# Substitutions in a minibinder against a 30S ribosomal protein homolog

The target was a 30S ribosomal protein homolog from Bacillota.

Target sequence: MELNKEIIKGHVESIILSLLQEKDLYGYEISKLIRENSKEAFEVKDGTLYVVLKRLEKLGLVISYWGDCKSGGGRRKYFKITEDGVNYLKEKKSEWEFLKSIMNIFLGGE

Starting binder sequence: HYSGFPEELYNEMVEAFMNRLRENDGDEDIDYEKVLRLAYEELVKKKPQEKEIFKEIAEEFIKQVKDYLQ

All structures were predicted, and each effect came from comparing computed interfaces rather than from measurement.

(1) E7D+Y32V ranked lower than the starting binder, which remained the parent sequence. In the parent, E7 in helix 1 lay against target G73 and formed a salt bridge with target R76, while Y32 in helix 2 touched target V51. The mutant could not be placed reliably on the target. Both new side chains were shorter and may have fallen short of these partners.

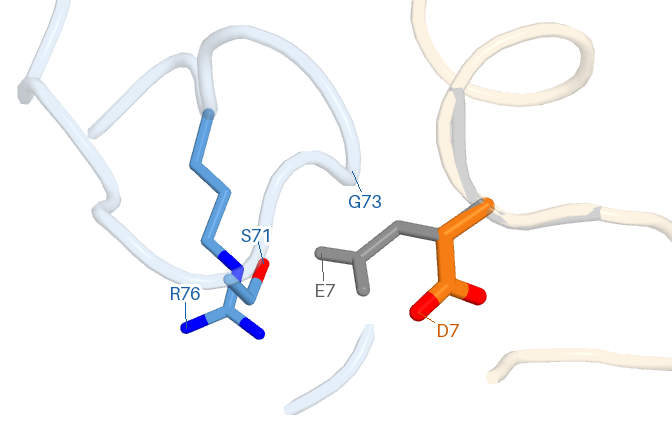
E7D overlaid on the parent's pose near target S71, G73 and R76, with the old side chain gray, the new one orange and target residues blue. In every panel, a dashed line is a polar contact in that particular model; the description keeps to bonds found in a majority of the models.

(2) Y2F+M18I+D25Y was computed to be strongly unfavorable. Binder Y2 had rested on target Y28, and M18 in helix 1 on target Y50, K54 and F79. The binder's loop residue D25 had paired with target K54, a salt bridge that tyrosine cannot form. With no dependable model of the complex, the loss could not be traced to any one substitution.

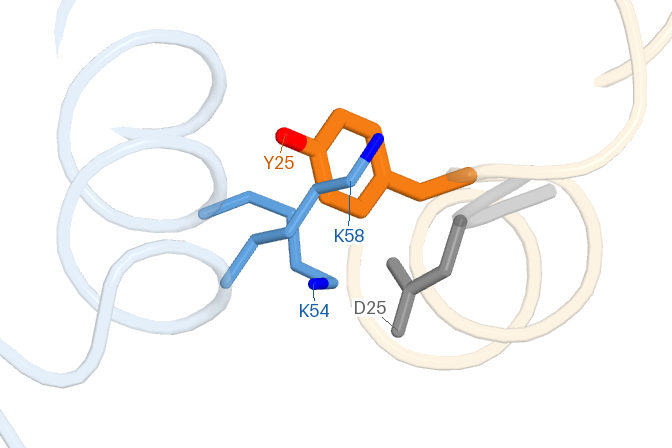
D25Y overlaid on the parent's pose beside target K54 and K58.

(3) N11Q+F61M+L69E ranked far lower, and its binding mode was uncertain. Binder N11 had hydrogen-bonded to the backbone of target G73 and R75, while in helix 3 F61 had covered target D46 and G47 and L69 had only grazed target K9. A longer amide or the loss of the flat ring could each have disturbed the fit against the target backbone.

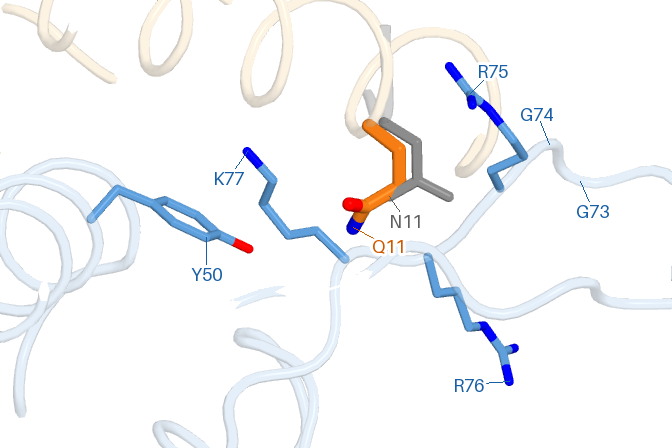
N11Q superimposed on the parent's pose near target Y50 and G73 through K77.

(4) E7L+F61K+Q64W also fell far below the parent sequence, with no reliable placement. It removed the salt bridge to target R76, the ring over target G47, and the amide of binder Q64 in helix 3, which had hydrogen-bonded to the backbone of target D46 and G47. Added charge and bulk may have been hard to accommodate so near that backbone.

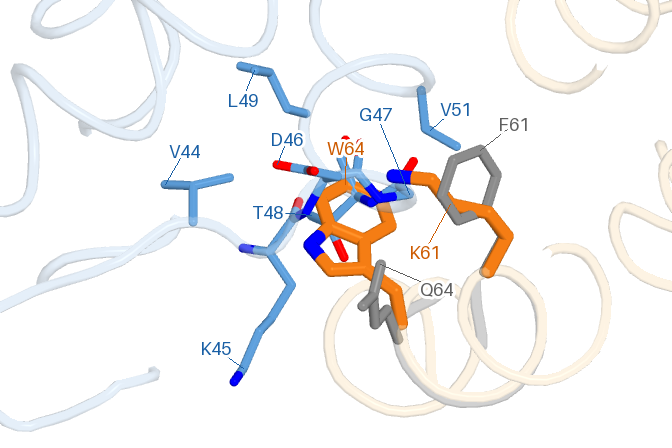
Q64W and F61K overlaid on the parent's pose around target K45, D46, G47 and T48.

(5) R22D was computed to be strongly favorable and became the parent sequence. Binder R22, in helix 1, had formed a salt bridge with target E57 but sat near the positive charge of target K77. Aspartate reversed this arrangement, pairing with target K54 and K77 while lying near E57. The gain suggested that the lysines mattered more than the glutamate in this mixed patch, although contacts elsewhere also shifted, including a new hydrogen bond from binder Y2 to target Y26.

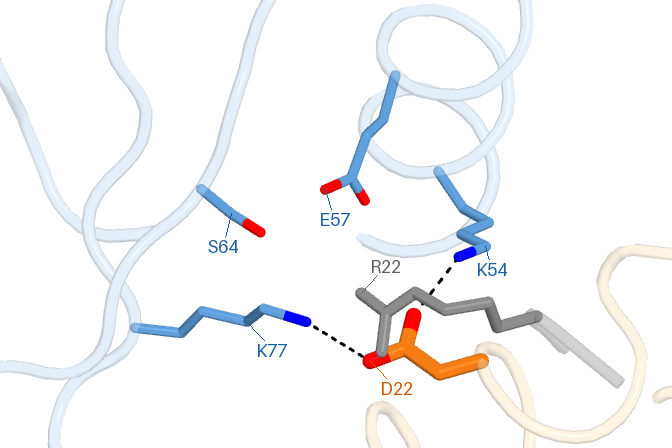
R22D among target K54, E57, S64 and K77.

(6) E12K+Y32I ranked lower than the new parent. Binder E12 in helix 1 had lain against target G73 and G74, whereas lysine made no lasting contact. Binder I32 preserved the packing on target V51. The visible loss was thus at position 12, where a positive charge may suit the target's arginine-bearing loop poorly, but neither substitution was tested alone.

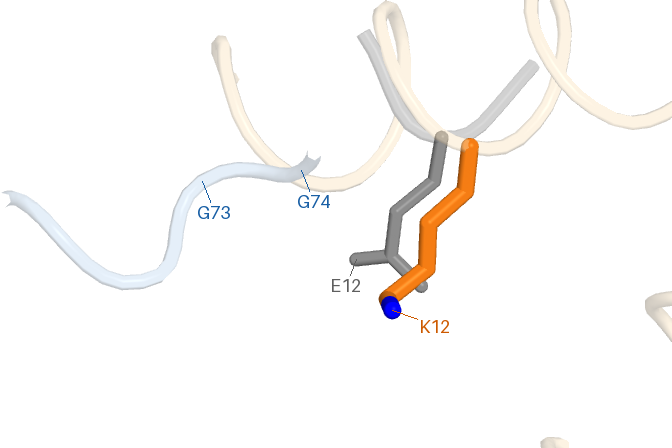
E12K beside target G73 and G74.

(7) For E12L+Y68R, the computed effect was strongly unfavorable. Binder L12 retained the contacts with target G73 and G74. In helix 3, Y68 had packed against target K9, T48 and V52 and made a backbone hydrogen bond to K9, but arginine kept only T48. Loss of this aromatic packing was the likelier cause, and a new salt bridge between binder D27 and target K58 did not compensate.

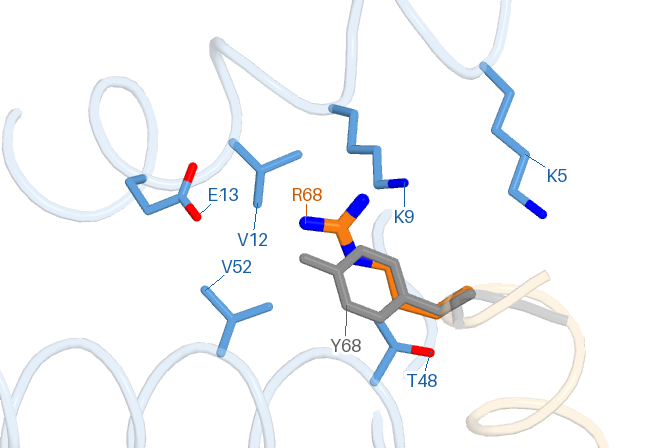
Y68R with nearby target residues, including K9, T48 and V52.

(8) M18Y+Q64N ranked higher and was carried forward. Binder Y18 kept methionine's contacts with target Y50 and K77, extended to K54 and F79, and hydrogen-bonded to E57. The shorter amide of binder N64 bonded to the backbone of target D46 instead of G47, and binder Y10 gained a hydrogen bond to target Y50. Fuller packing at position 18 plausibly helped, though the two effects were not separated.

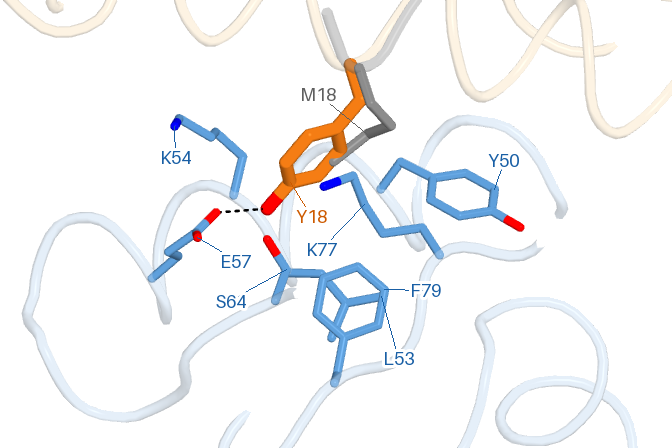
M18Y among target Y50, K54, E57, K77 and F79.

(9) F17W+N64Q was computed to be unfavorable. In helix 1, binder F17 had contacted target Y50 and V51; the larger indole kept Y50 but exchanged V51 for G47. Binder Q64 bonded to the target G47 backbone again. Binder Y10 and F61 both lost contacts with target Y50, suggesting that tryptophan may have unsettled the neighboring aromatic residues.

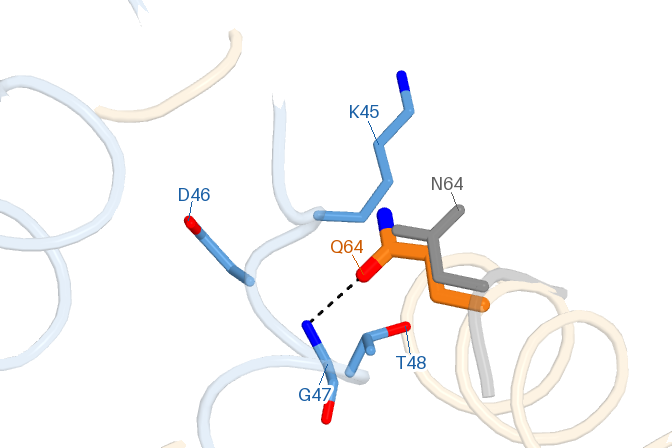
N64Q beside target K45, D46, G47 and T48.

(10) E15N left the ranking essentially unchanged and was not retained. This helix 1 position still packed against target W66, but a hydrogen bond to the backbone of target R75 replaced the salt bridge with that residue. One polar contact apparently stood in for the other, so a negative charge seemed dispensable here in this parent.

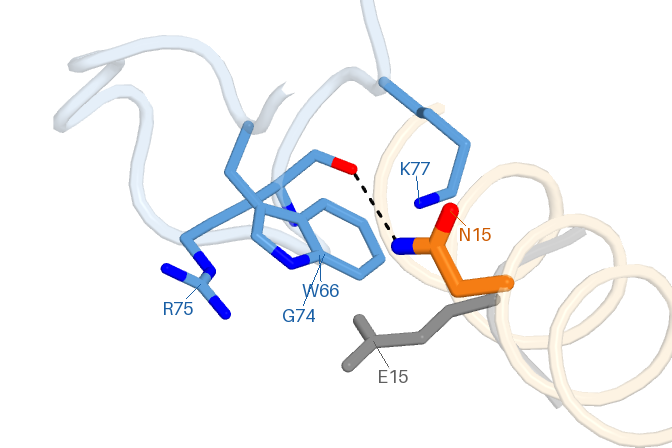
E15N near target W66, G74, R75 and K77.

(11) Y18L+D25T+N64Q ranked higher and became the parent sequence. Binder L18 packed against target Y50, W66 and K77, giving up tyrosine's contacts with K54, E57 and F79. Binder T25 lost aspartate's links to target K54 and K58, and Q64 bonded to the backbone of target G47. Elsewhere, binder E15 engaged target G74 and R75 more closely, while Y2 lost target Y26 and R76. These mixed changes did not clearly explain the gain.

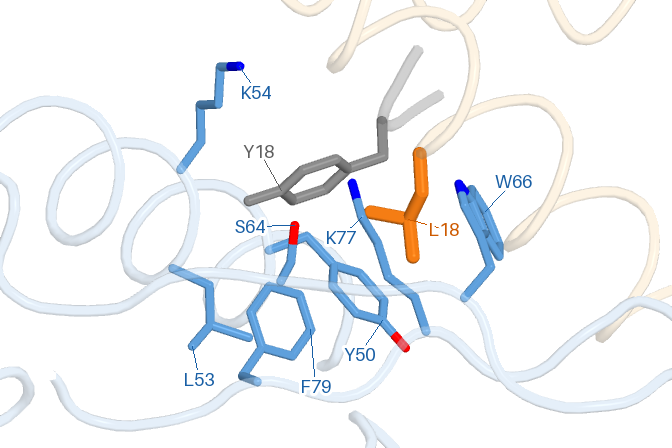
Y18L surrounded by target Y50, K54, W66, K77 and F79.

(12) D22E+I30F+Q64E was computed to be highly unfavorable, and the binder adopted a different pose. Binder D22 had bonded to target W66 and K77, but E22 found no stable partner. Loop position 30 moved from target K54 to D46 and G47, while E64 left target K45, G47 and T48 for Y50 and K54. Glutamate lacks glutamine's hydrogen-bond donor, which may have helped release helix 3 from the target backbone.

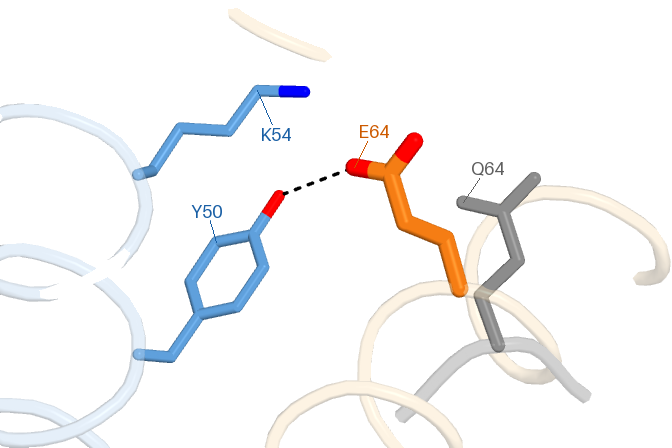
Q64E near target Y50 and K54, with the parent binder overlaid on the new pose.

(13) L18R ranked far lower, although arginine touched the same target residues, Y50, W66 and K77. Nearby, binder E15 lost its packing against target W66 and G74, and E8 lost target G72. A long, positive side chain was probably a poor match for an aromatic surface bordered by target K77.

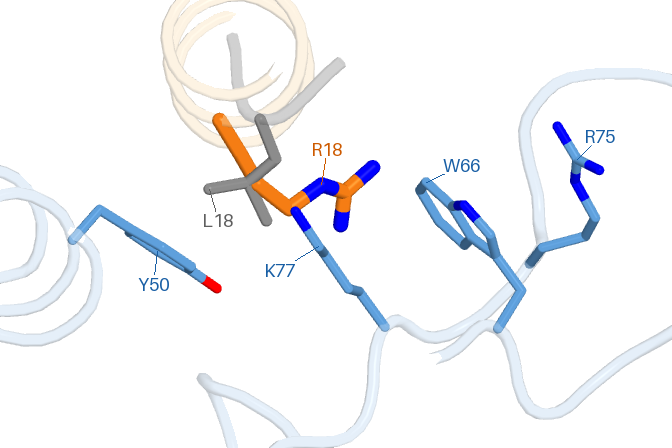
L18R among target Y50, W66, R75 and K77.

(14) With L18M, the computed effect was again strongly unfavorable. Methionine retained all of leucine's partners and added target F79, but binder D22 lost its hydrogen bond to target W66. Reaching more of the target was therefore not enough. The compact, branched leucine may have better supported its neighbor's geometry, though the contacts hardly accounted for so large a drop.

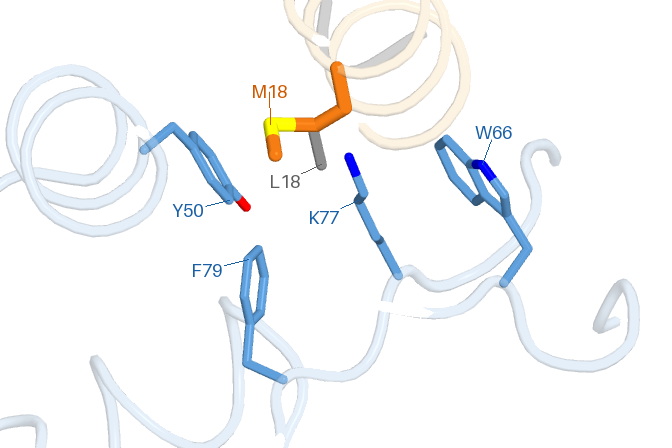
L18M against target Y50, W66, K77 and F79.

(15) L18M+D22R ranked far below the parent and gave no trustworthy pose. Besides replacing the leucine, it removed the aspartate that had bonded to target W66 and K77. L18M alone had been costly but still yielded a defined complex, so the further loss of placement was consistent with repulsion between binder R22 and target K77.

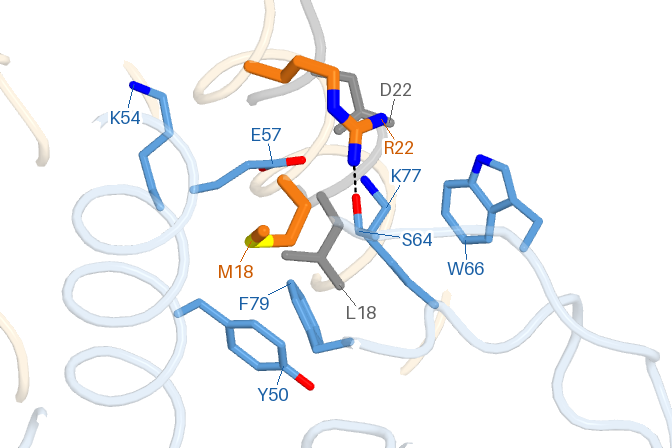
D22R and L18M overlaid on the parent's pose near target Y50, K54, E57, W66 and K77.

(16) L21E+G26S+Y32W was computed to be strongly unfavorable, and the binder shifted on the target. Binder L21 in helix 1 and G26 in the following loop had made backbone hydrogen bonds to target K54 and K58, respectively. E21 held no steady contact, S26 only brushed K58, and W32 stayed on target V51. Because the lost bonds came from the binder's backbone, the substitutions may have acted by altering its local shape or seating.

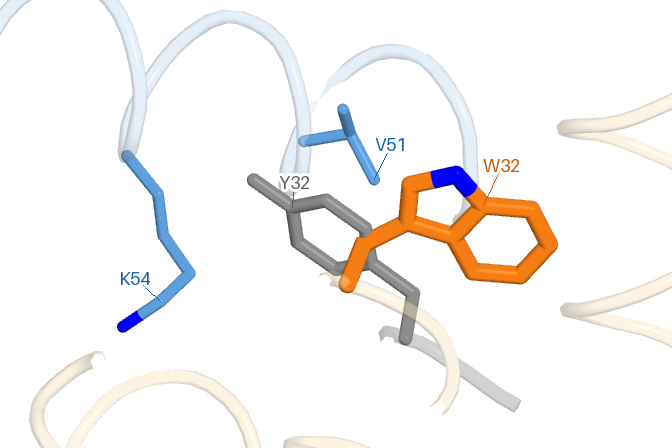
Y32W beside target V51 and K54.

(17) E8D+D22L ranked much lower. The shorter D8 in helix 1 no longer reached target G72. Binder L22 still touched target K77, but could form neither the salt bridge with it nor the hydrogen bond to target W66. Binder E15 also lost its salt bridge with target R75. The result fitted a preference for aspartate at position 22, although E8D may have contributed.

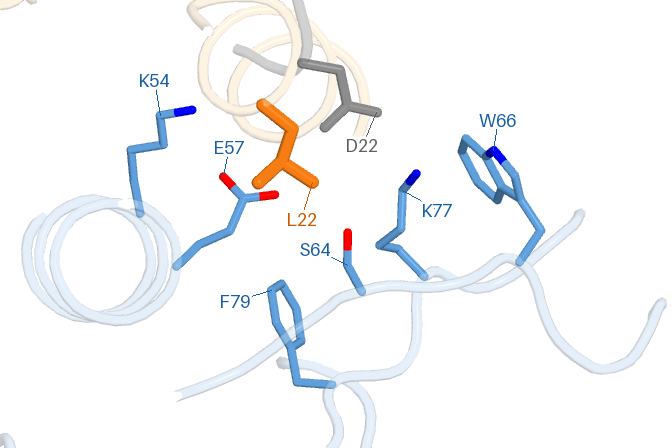
D22L with target K54, E57, W66 and K77 nearby.

(18) I30Q+Q64Y was computed to be highly unfavorable, leaving the binder's position unresolved. In the parent, I30 had packed against target K54, and Q64 had fitted against target K45 and G47, bonding to the G47 backbone. A polar residue in the loop or a bulky ring in place of the amide could each have been responsible.

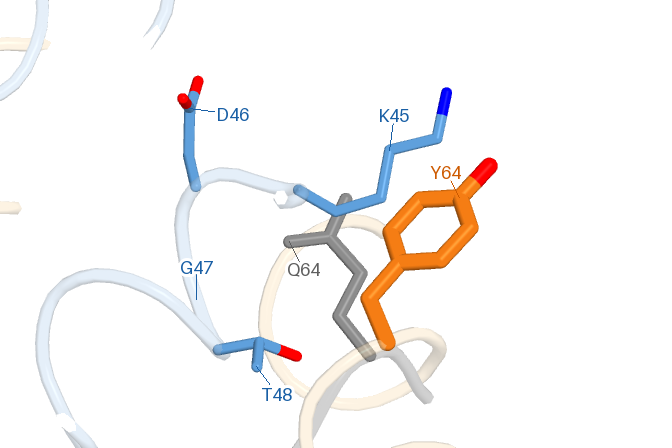
Q64Y near target K45, D46, G47 and T48.

The best design was mutant 11, which differed from the starting binder by M18L+R22D+D25T. It ranked far higher than the start, and its interface was predicted with confidence.

Final binder sequence: HYSGFPEELYNEMVEAFLNRLDENTGDEDIDYEKVLRLAYEELVKKKPQEKEIFKEIAEEFIKQVKDYLQ

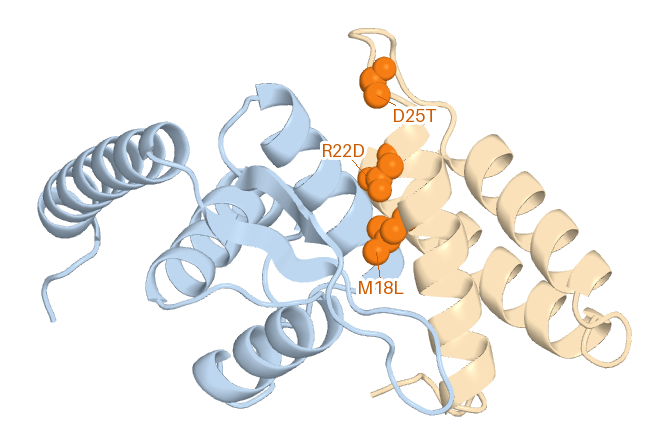
The final complex, with the target pale blue, the binder pale orange and side chains that differ from the start as orange spheres.

Overall, the predictions favored a binder whose helix 1 presented leucine at position 18 to target Y50, W66 and K77, and aspartate at position 22 to target W66 and K77. Single substitutions supported both choices. Binder V14 and F17 added hydrophobic packing on target Y50, and position 15 accepted either glutamate or asparagine beside target R75 in the parent tested.

Evidence for helix 3 came only from combined substitutions. There the predictions favored phenylalanine at binder position 61 against target D46, an amide at 64 to bond with the backbone around target G47, and tyrosine at 68 across target K9, T48 and V52. They disfavored arginine at binder position 18 or 22, near target K77, and methionine in place of L18. Less certainly, they also argued against glutamate or leucine at 22, tryptophan at 17, a positive charge at 61 or 68, an acidic or aromatic residue at 64, and disturbing binder residues 21, 26 and 30 where they met target K54 and K58.